# Fitting a Nanobody to an Aha1-like Domain

A protein surface that mixes greasy and polar groups poses a problem of balance. A partner gains by covering exposed hydrocarbon, but any polar group it buries gives up water and needs a hydrogen bond in return. Such a surface occurs on the activator of Hsp90 ATPase homologue 1/2-like C-terminal domain-containing protein from Arenimonas malthae, the target here, whose sequence may represent just one domain. All structures and binding effects described were predicted by computation, not measured in a laboratory.

Target sequence: MGKEVVLAAAPARVFAALVEPAQLTAFWPFTAVESSGVVGGPIVFHGEVGGEAFTDHGVIEAFEPARHFRYRYWSTNHGTEDRPENRMVVDYRLQAEGEGCRLSVTHENLLDAGRVAMMGGVWDYLLGQLRSHVESASVG

Starting nanobody: EVQLVESGGGLVQAGGSLRLSCAASGSISRDGFLGWYRQAPGKQRVVVASIDPDGDADYSNSVKGRFTISRDNAKNTVYLQMNSLKPEDTAVYYCWLATILFSDYWGQGTQVTVSS

Predicted starting complex, target first:
Amino acid sequence: MGKEVVLAAAPARVFAALVEPAQLTAFWPFTAVESSGVVGGPIVFHGEVGGEAFTDHGVIEAFEPARHFRYRYWSTNHGTEDRPENRMVVDYRLQAEGEGCRLSVTHENLLDAGRVAMMGGVWDYLLGQLRSHVESASVG
Amino acid sequence: EVQLVESGGGLVQAGGSLRLSCAASGSISRDGFLGWYRQAPGKQRVVVASIDPDGDADYSNSVKGRFTISRDNAKNTVYLQMNSLKPEDTAVYYCWLATILFSDYWGQGTQVTVSS
């Protein structure tokens, strides 16, 4: 699954929104995010659905400010065991486009075509939330 | 685990209407992305309609103006009102629930058959 959008915000602003725990919990429905911010280090997302907590356990594979953020992860709610073959990947690539940013997102190892199609709609929503967050006027 | 149960399918003549319901066993409040997809015989599954946590709906081009998705978070239920049905709408309709970076849940499906 892949998506590409052009955002009216500089790549550094978009990158910060995608990697900073305080920003992520402001526009996406995580209850907490814990990130090492280093390649090979952990990144952990916490959330709740249906009254049940979930935790995404990940490892950062790329962390290149304003250009590239990638992690491999597994969720307690994937219905699988945490094994390398069951991990999914989220990859964000950022490219300057005028005063804005071309953001390319891939979400890999979704396992079947129906899930790929469904996650496309989910990503449209998530990218809309990101756009609203990064394109809003700065407070300071 | 969240379970999804579809109902409201059946046989209807072209031009008719049906309302599908999908009841979820757990809360589908603001963290739930809900929708309907369908699979016609011999075809791939395709997304028909989705509704985000804010209540904003999206539709495939083939159903825009004819189908309406809605959600009732208090009842943990999503609906698909299908109007002006065509034979091409004949399929098994599946409800789905997804959350951000999370495994999705699917119902068992309900058959919709539109006769000419």

Residues are numbered sequentially along each chain, not by an antibody scheme. All edits were in the binder, whose three recognition loops are called CDR1, CDR2 and CDR3. Each design was built on and compared with the reference, the best sequence up to that point.

## The loops around Phe30 and Tyr125

Design 1 combined D52G in CDR2 with L101G in CDR3. The binder's Asp52 had rested against target Tyr125, and its Leu101 against target Phe30. Predicted affinity was essentially unchanged, and the reference stayed. Gly52 made no lasting contact, but the binder shifted, and Gly101 formed a backbone hydrogen bond to target His78. New packing on target Gly50 and Phe54 may also have offset the missing side chains.

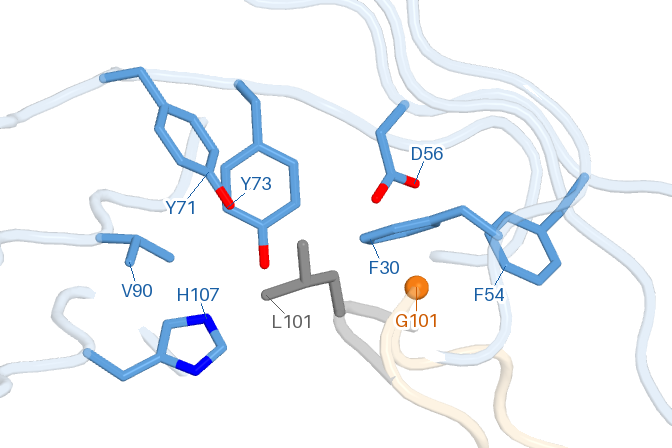
L101G near target Phe30, Phe54 and Tyr73, with the old side chain gray, the new one orange and target residues blue. Here and below, any dashes link polar atoms that lie close in one sampled model; only those that persist from model to model count as bonds in the text.

Design 2 made G26S and D31E in CDR1, where the old residues had only grazed target Gly50 and Glu48, respectively. It performed on a par with the reference in silico and was not kept. Ser26 found no steady partner, and Glu31 merely brushed target Glu48 and Val49, so little seemed to change at this edge. A salt bridge from binder Arg45 to target Asp112 disappeared without evident cost.

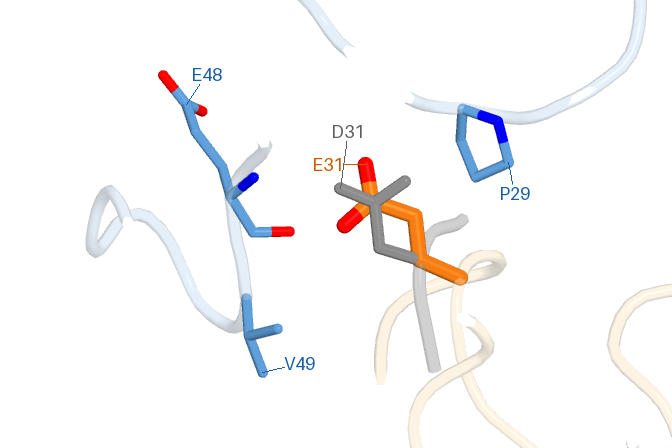
D31E beside target Pro29, Glu48 and Val49.

Design 3 introduced I100K and F102E in CDR3. Ile100 had packed against target Trp28, Pro29, Phe30 and Leu126, while Phe102 lightly touched target His78. The pair was expected to reduce affinity and was dropped. No reliable binding geometry emerged. Charges are costly to strip of water, which plausibly made them a poor match for this nonpolar patch, though neither edit was tested alone.

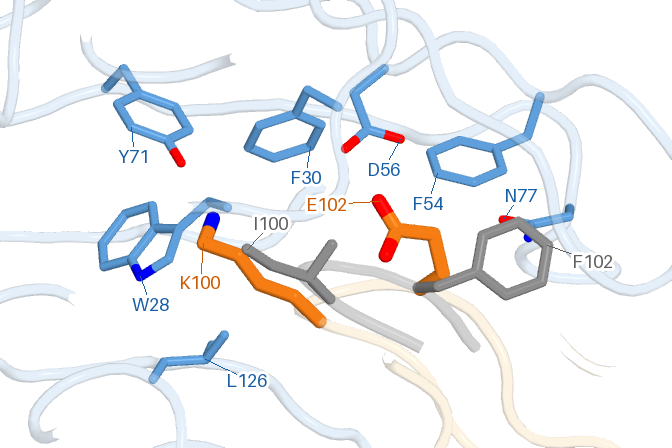
I100K and F102E among target Trp28, Phe30, Asp56 and Leu126.

## The helix bearing Met118 and Val122

Design 4 carried W96K alone, replacing a CDR3 tryptophan that lay on target Met118 and Val122. It underperformed in silico and was set aside. The model could not place the binder with confidence, suggesting that the starting interface relied on the broad ring covering this helix.

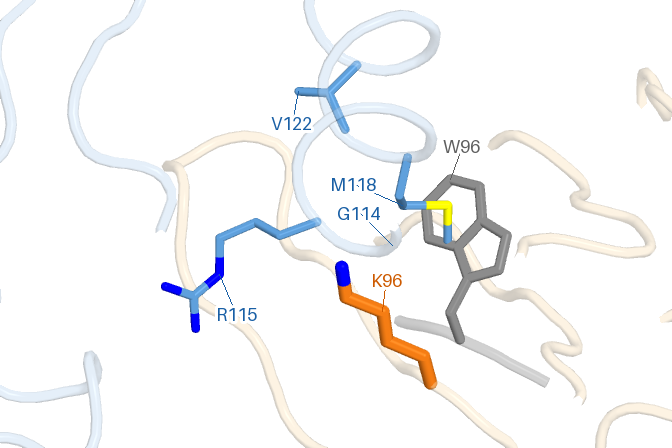
W96K near target Gly114, Arg115, Met118 and Val122.

Design 5 paired W96L, at the same Met118 and Val122 contact, with P53S, which removed a CDR2 proline from against target Tyr125. The modelled interaction got weaker, and the edits were discarded. Again the placement was uncertain. Leucine may have covered too little of the helix, or serine may have loosened a loop that proline had stiffened.

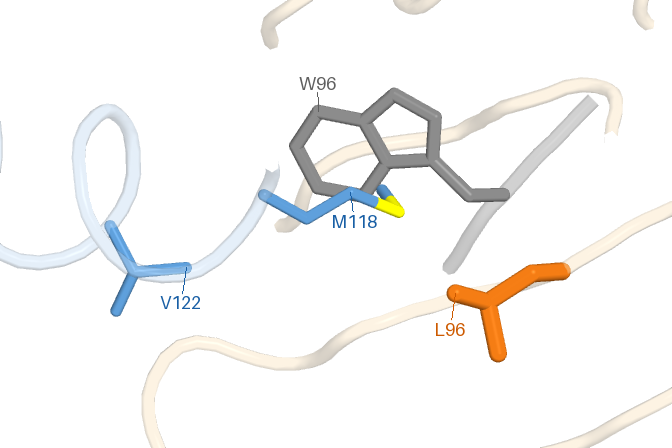
W96L beside target Met118 and Val122.

Design 6 joined P53S, again at the Tyr125 contact, to A98P in CDR3, where alanine had just reached target Val122. It was expected to be a weaker binder and was not retained. With no dependable complex to inspect, the cause remained open. Both edits could alter backbone shape, and P53S, shared with design 5, was never isolated.

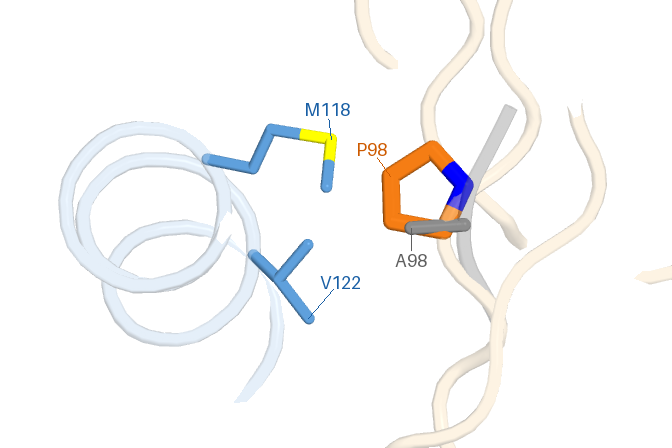
A98P near target Met118 and Val122.

## The patch around Pro29 and Leu126

Design 7 made D31V and I100T. Asp31 had skimmed target Glu48, and Ile100 had occupied the patch formed by target Trp28, Pro29, Phe30 and Leu126. This design outperformed the reference in silico and replaced it. Val31 packed on target Pro29 and Val49, and Thr100 on Pro29, Tyr125 and Leu126, while binder Val47 lost target Ala117. Trading an acid near Glu48 for a nonpolar group may have helped, but the credit belonged to the pair.

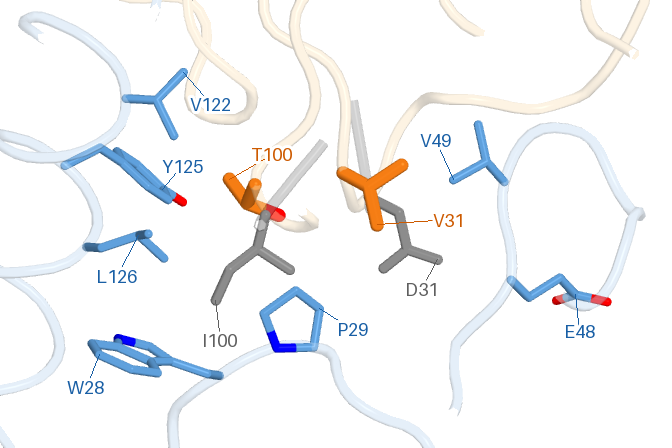
D31V and I100T among target Pro29, Glu48, Val49, Tyr125 and Leu126.

Design 8 applied T100L and L101T. Thr100 had touched target Pro29, Tyr125 and Leu126, and Leu101 had by then settled on Pro29, Phe30 and Phe54. The edits were expected to enhance affinity, and both were carried forward. Leu100 kept the partners of threonine, while Thr101 retained Phe30 and Phe54. Elsewhere, binder Arg30 gained a hydrogen bond to target Tyr125, Phe102 reached target Val122, and Asp104 reached target Met119. Moving the leucine along by one position apparently seated the loop better.

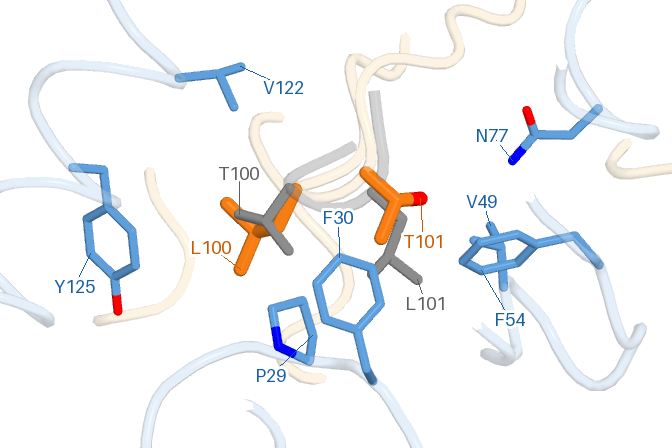
T100L and L101T near target Pro29, Phe30, Phe54 and Tyr125.

Design 9 enlarged adjacent residues with T99L and L100F. Thr99 had lain on target Val49, and Leu100 on Pro29, Tyr125 and Leu126. The modelled interaction got much weaker, so design 8 remained the reference. Leu99 added target Phe54, but Phe100 lost Tyr125, as did the hydrogen bonds from binder Arg30 and Asp54. The extra bulk probably disturbed the fit around that tyrosine.

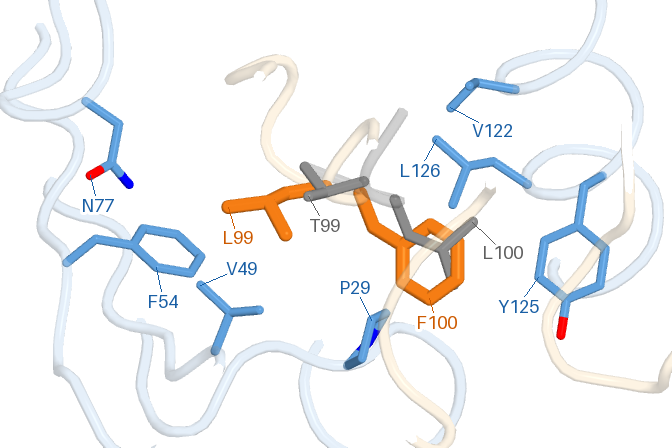
T99L and L100F among target Pro29, Val49, Phe54 and Tyr125.

## Polar contacts at Gly50, Arg115 and Asn77

Design 10 combined G26N and R30F in CDR1. Gly26 had scarcely met target Gly50, and Arg30 had hydrogen-bonded to target Tyr125. The result underperformed in silico and was abandoned. Asn26 bonded to the Gly50 backbone and CDR3 gained contacts with target Trp28 and Pro29, but Phe30 of the binder found no stable partner. The lost bond to Tyr125 may have outweighed these gains.

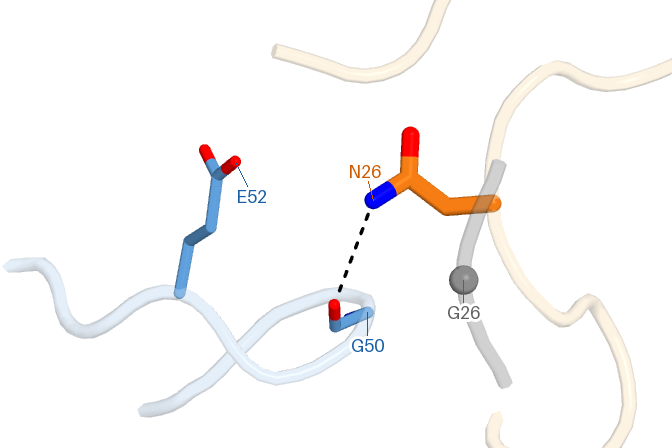
G26N beside target Gly50 and Glu52.

Design 11 repeated G26N, next to target Gly50, with D104I in CDR3. Asp104 had formed a salt bridge with target Arg115 and packed on Met118 and Met119. A weaker binder was expected, and the reference held. Ile104 touched the same residues but could not pair with the charge. Asn26 again bonded to Gly50, and binder Arg30 again lost its bond to Tyr125, so the missing salt bridge was only one possible cause.

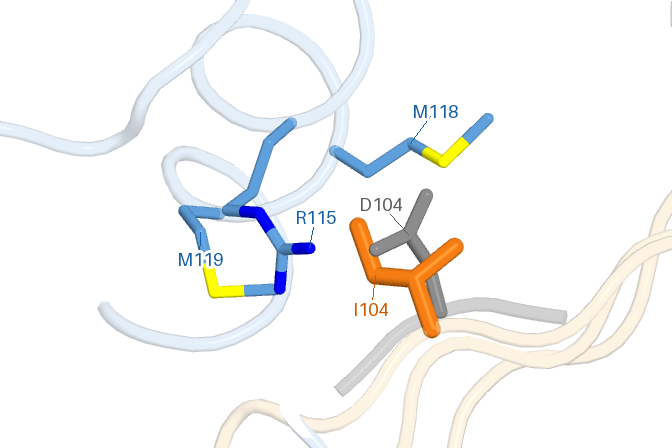
D104I against target Arg115, Met118 and Met119.

Design 12 made F33L in CDR1 and S103H in CDR3. Phe33 had covered target Gly121, Val122 and Tyr125, and Ser103 had hydrogen-bonded to target Asn77. The modelled interaction got stronger, making this the new reference. Leu33 kept Gly121 and Val122. His103 packed on target Phe54 and Asn77 and hydrogen-bonded to target Asp56 and Ser75, while binder Leu100 and Phe102 engaged target Trp28. A ring able both to pack and to hydrogen-bond seemed well suited to this mixed pocket, although F33L may have contributed.

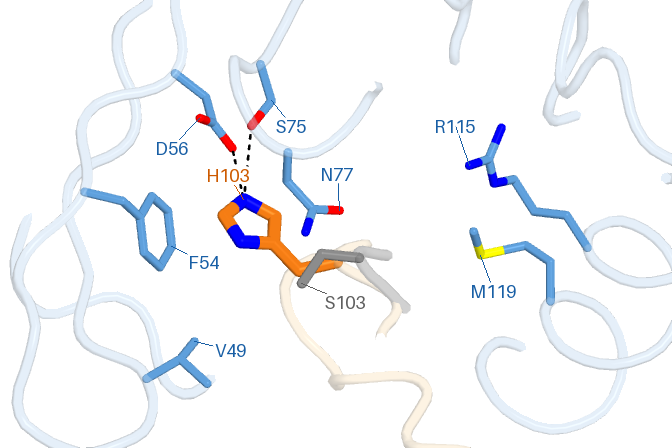
S103H among target Phe54, Asp56, Ser75 and Asn77.

## The helical face from Gly114 to Tyr125

Design 13 introduced L33S and D52L. Leu33 had packed on target Gly121 and Val122, and Asp52 on target Tyr125. The pair was expected to reduce affinity sharply and was rejected. Ser33 hardly reached Val122, Leu52 lay on Gly121 instead of Tyr125, and binder Asp54 lost its hydrogen bond to the tyrosine. Poorer cover of the helix was a likely cause.

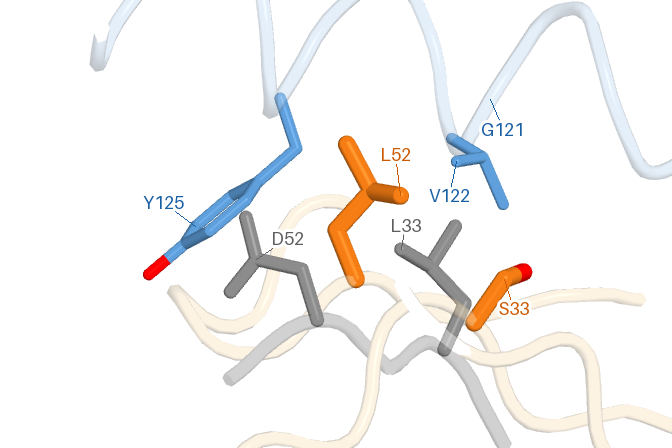
L33S and D52L near target Gly121, Val122 and Tyr125.

Design 14 carried D56R in CDR2 and A98V in CDR3. The binder's Asp56 had no regular partner, and Ala98 rested on target Met118. Predicted affinity held about level, and neither edit was adopted. Arg56 remained unengaged, whereas Val98 spread over target Met118, Met119 and Val122. The added packing may have been balanced by loss of the bond between binder Asp54 and Tyr125.

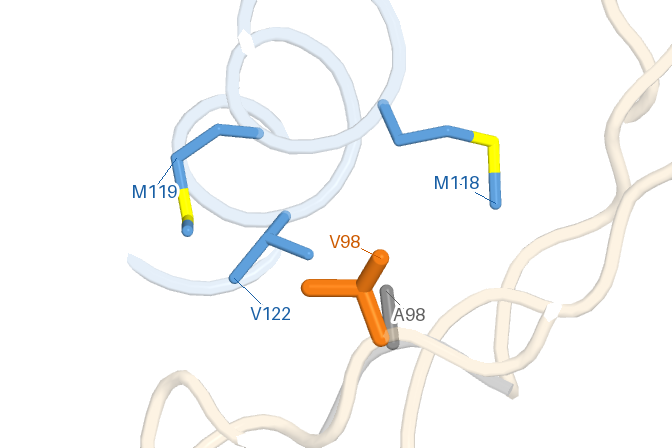
A98V against target Met118, Met119 and Val122.

Design 15 made D54G in CDR2 and Y105W in CDR3. Asp54 had packed against and hydrogen-bonded to target Tyr125, and Tyr105 had lain on target Val49. It underperformed the reference in silico and went no further. Trp105 simply kept Val49, while Gly54 barely reached Tyr125, which pointed tentatively to the glycine.

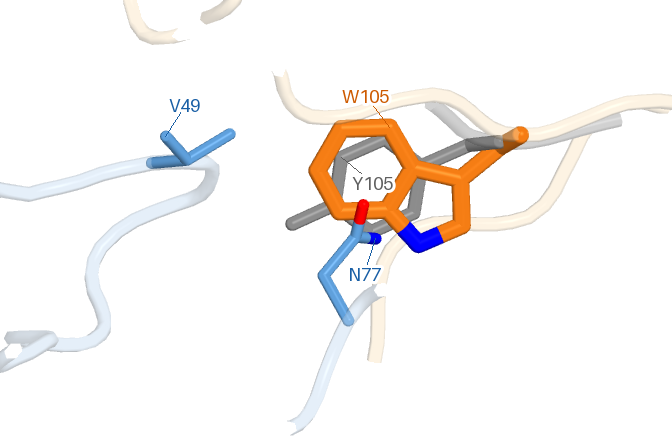
Y105W near target Val49 and Asn77.

Design 16 combined D52W and D54G, replacing both aspartates that had pressed on target Tyr125. It was expected to be a far weaker binder, and design 12 stayed the reference. Trp52 spanned target Gly121, Val122 and Tyr125, but Gly54 lost contact and binder Leu33 left Val122. The large ring may have displaced a useful neighbor.

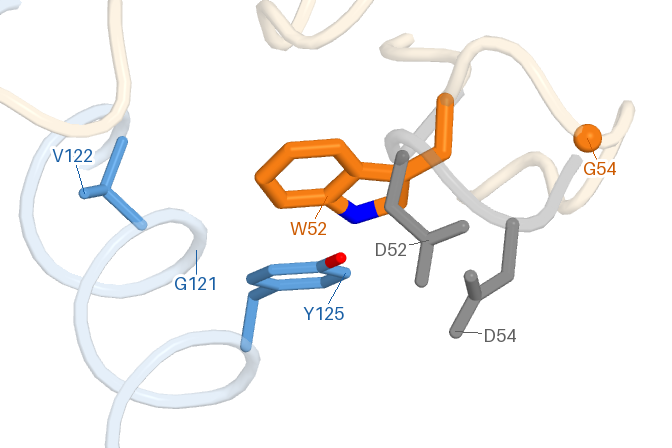
D52W and D54G beside target Gly121, Val122 and Tyr125.

Design 17 returned to W96K alone, at a stage when Trp96 packed only on target Met118. This time the edit was expected to enhance affinity, and it was kept. Lys96 still lay along Met118 and also hydrogen-bonded to the backbone of target Gly114. Binder Val47 regained target Ala117, and Asp54 lost its hydrogen bond to Tyr125 while still packing there. The contrast with design 4 suggested that, once the remodelled CDR3 supplied other anchors, the ring could give way to a flexible chain with a polar tip.

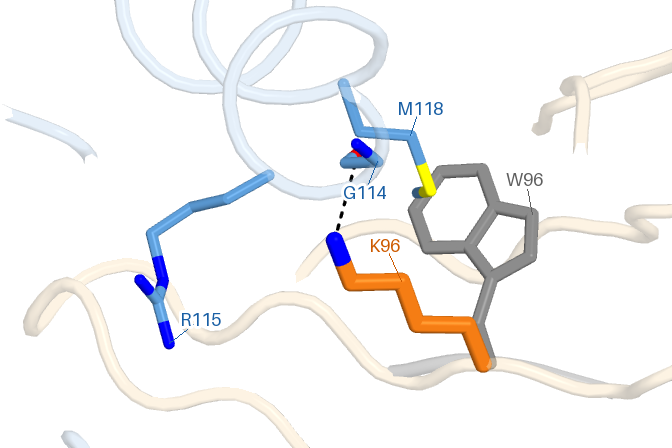
W96K near target Gly114, Arg115 and Met118.

## The whole interface

Design 17 was the best overall, with a confidently modelled interface, and it far outperformed the starting nanobody in silico. It differed from the start by D31V, F33L, W96K, I100L, L101T and S103H.

Final sequence: EVQLVESGGGLVQAGGSLRLSCAASGSISRVGLLGWYRQAPGKQRVVVASIDPDGDADYSNSVKGRFTISRDNAKNTVYLQMNSLKPEDTAVYYCKLATLTFHDYWGQGTQVTVSS

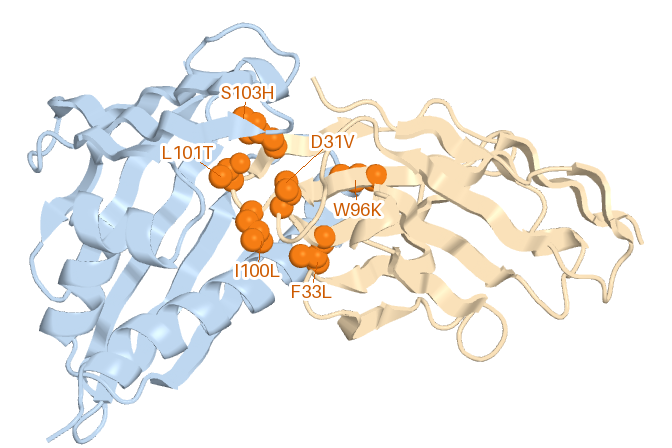
The final complex, with the target pale blue, the binder pale orange and side chains that differ from the start shown as orange spheres.

The predictions favored a nonpolar CDR3 core with well-matched polar edges. Binder Leu100 fitted target Pro29, Tyr125 and Leu126, and the smaller Thr101 sat on Pro29, Phe30 and Phe54. The aromatic Phe102 lay among target Trp28, His107, Met119, Val122, Trp123 and Leu126. Beside this core, the model favored histidine at 103 for target Asp56 and Ser75, and an acid at 104 for Arg115. Along the helix, it favored leucine at 33 over Gly121 and Val122, and retention of binder Arg30, Asp52, Pro53 and Asp54 around Tyr125. Lysine at 96 was preferred only in the remodelled interface.

The changes to avoid, judging mostly from paired edits, were charges at 100 and 102, added bulk at 52 or at 99 and 100 together, and serine or glycine in place of the helix contacts at 33, 53 and 54. Reaching more target residues did not by itself raise predicted affinity, particularly when the arrangement around Tyr125 was disturbed.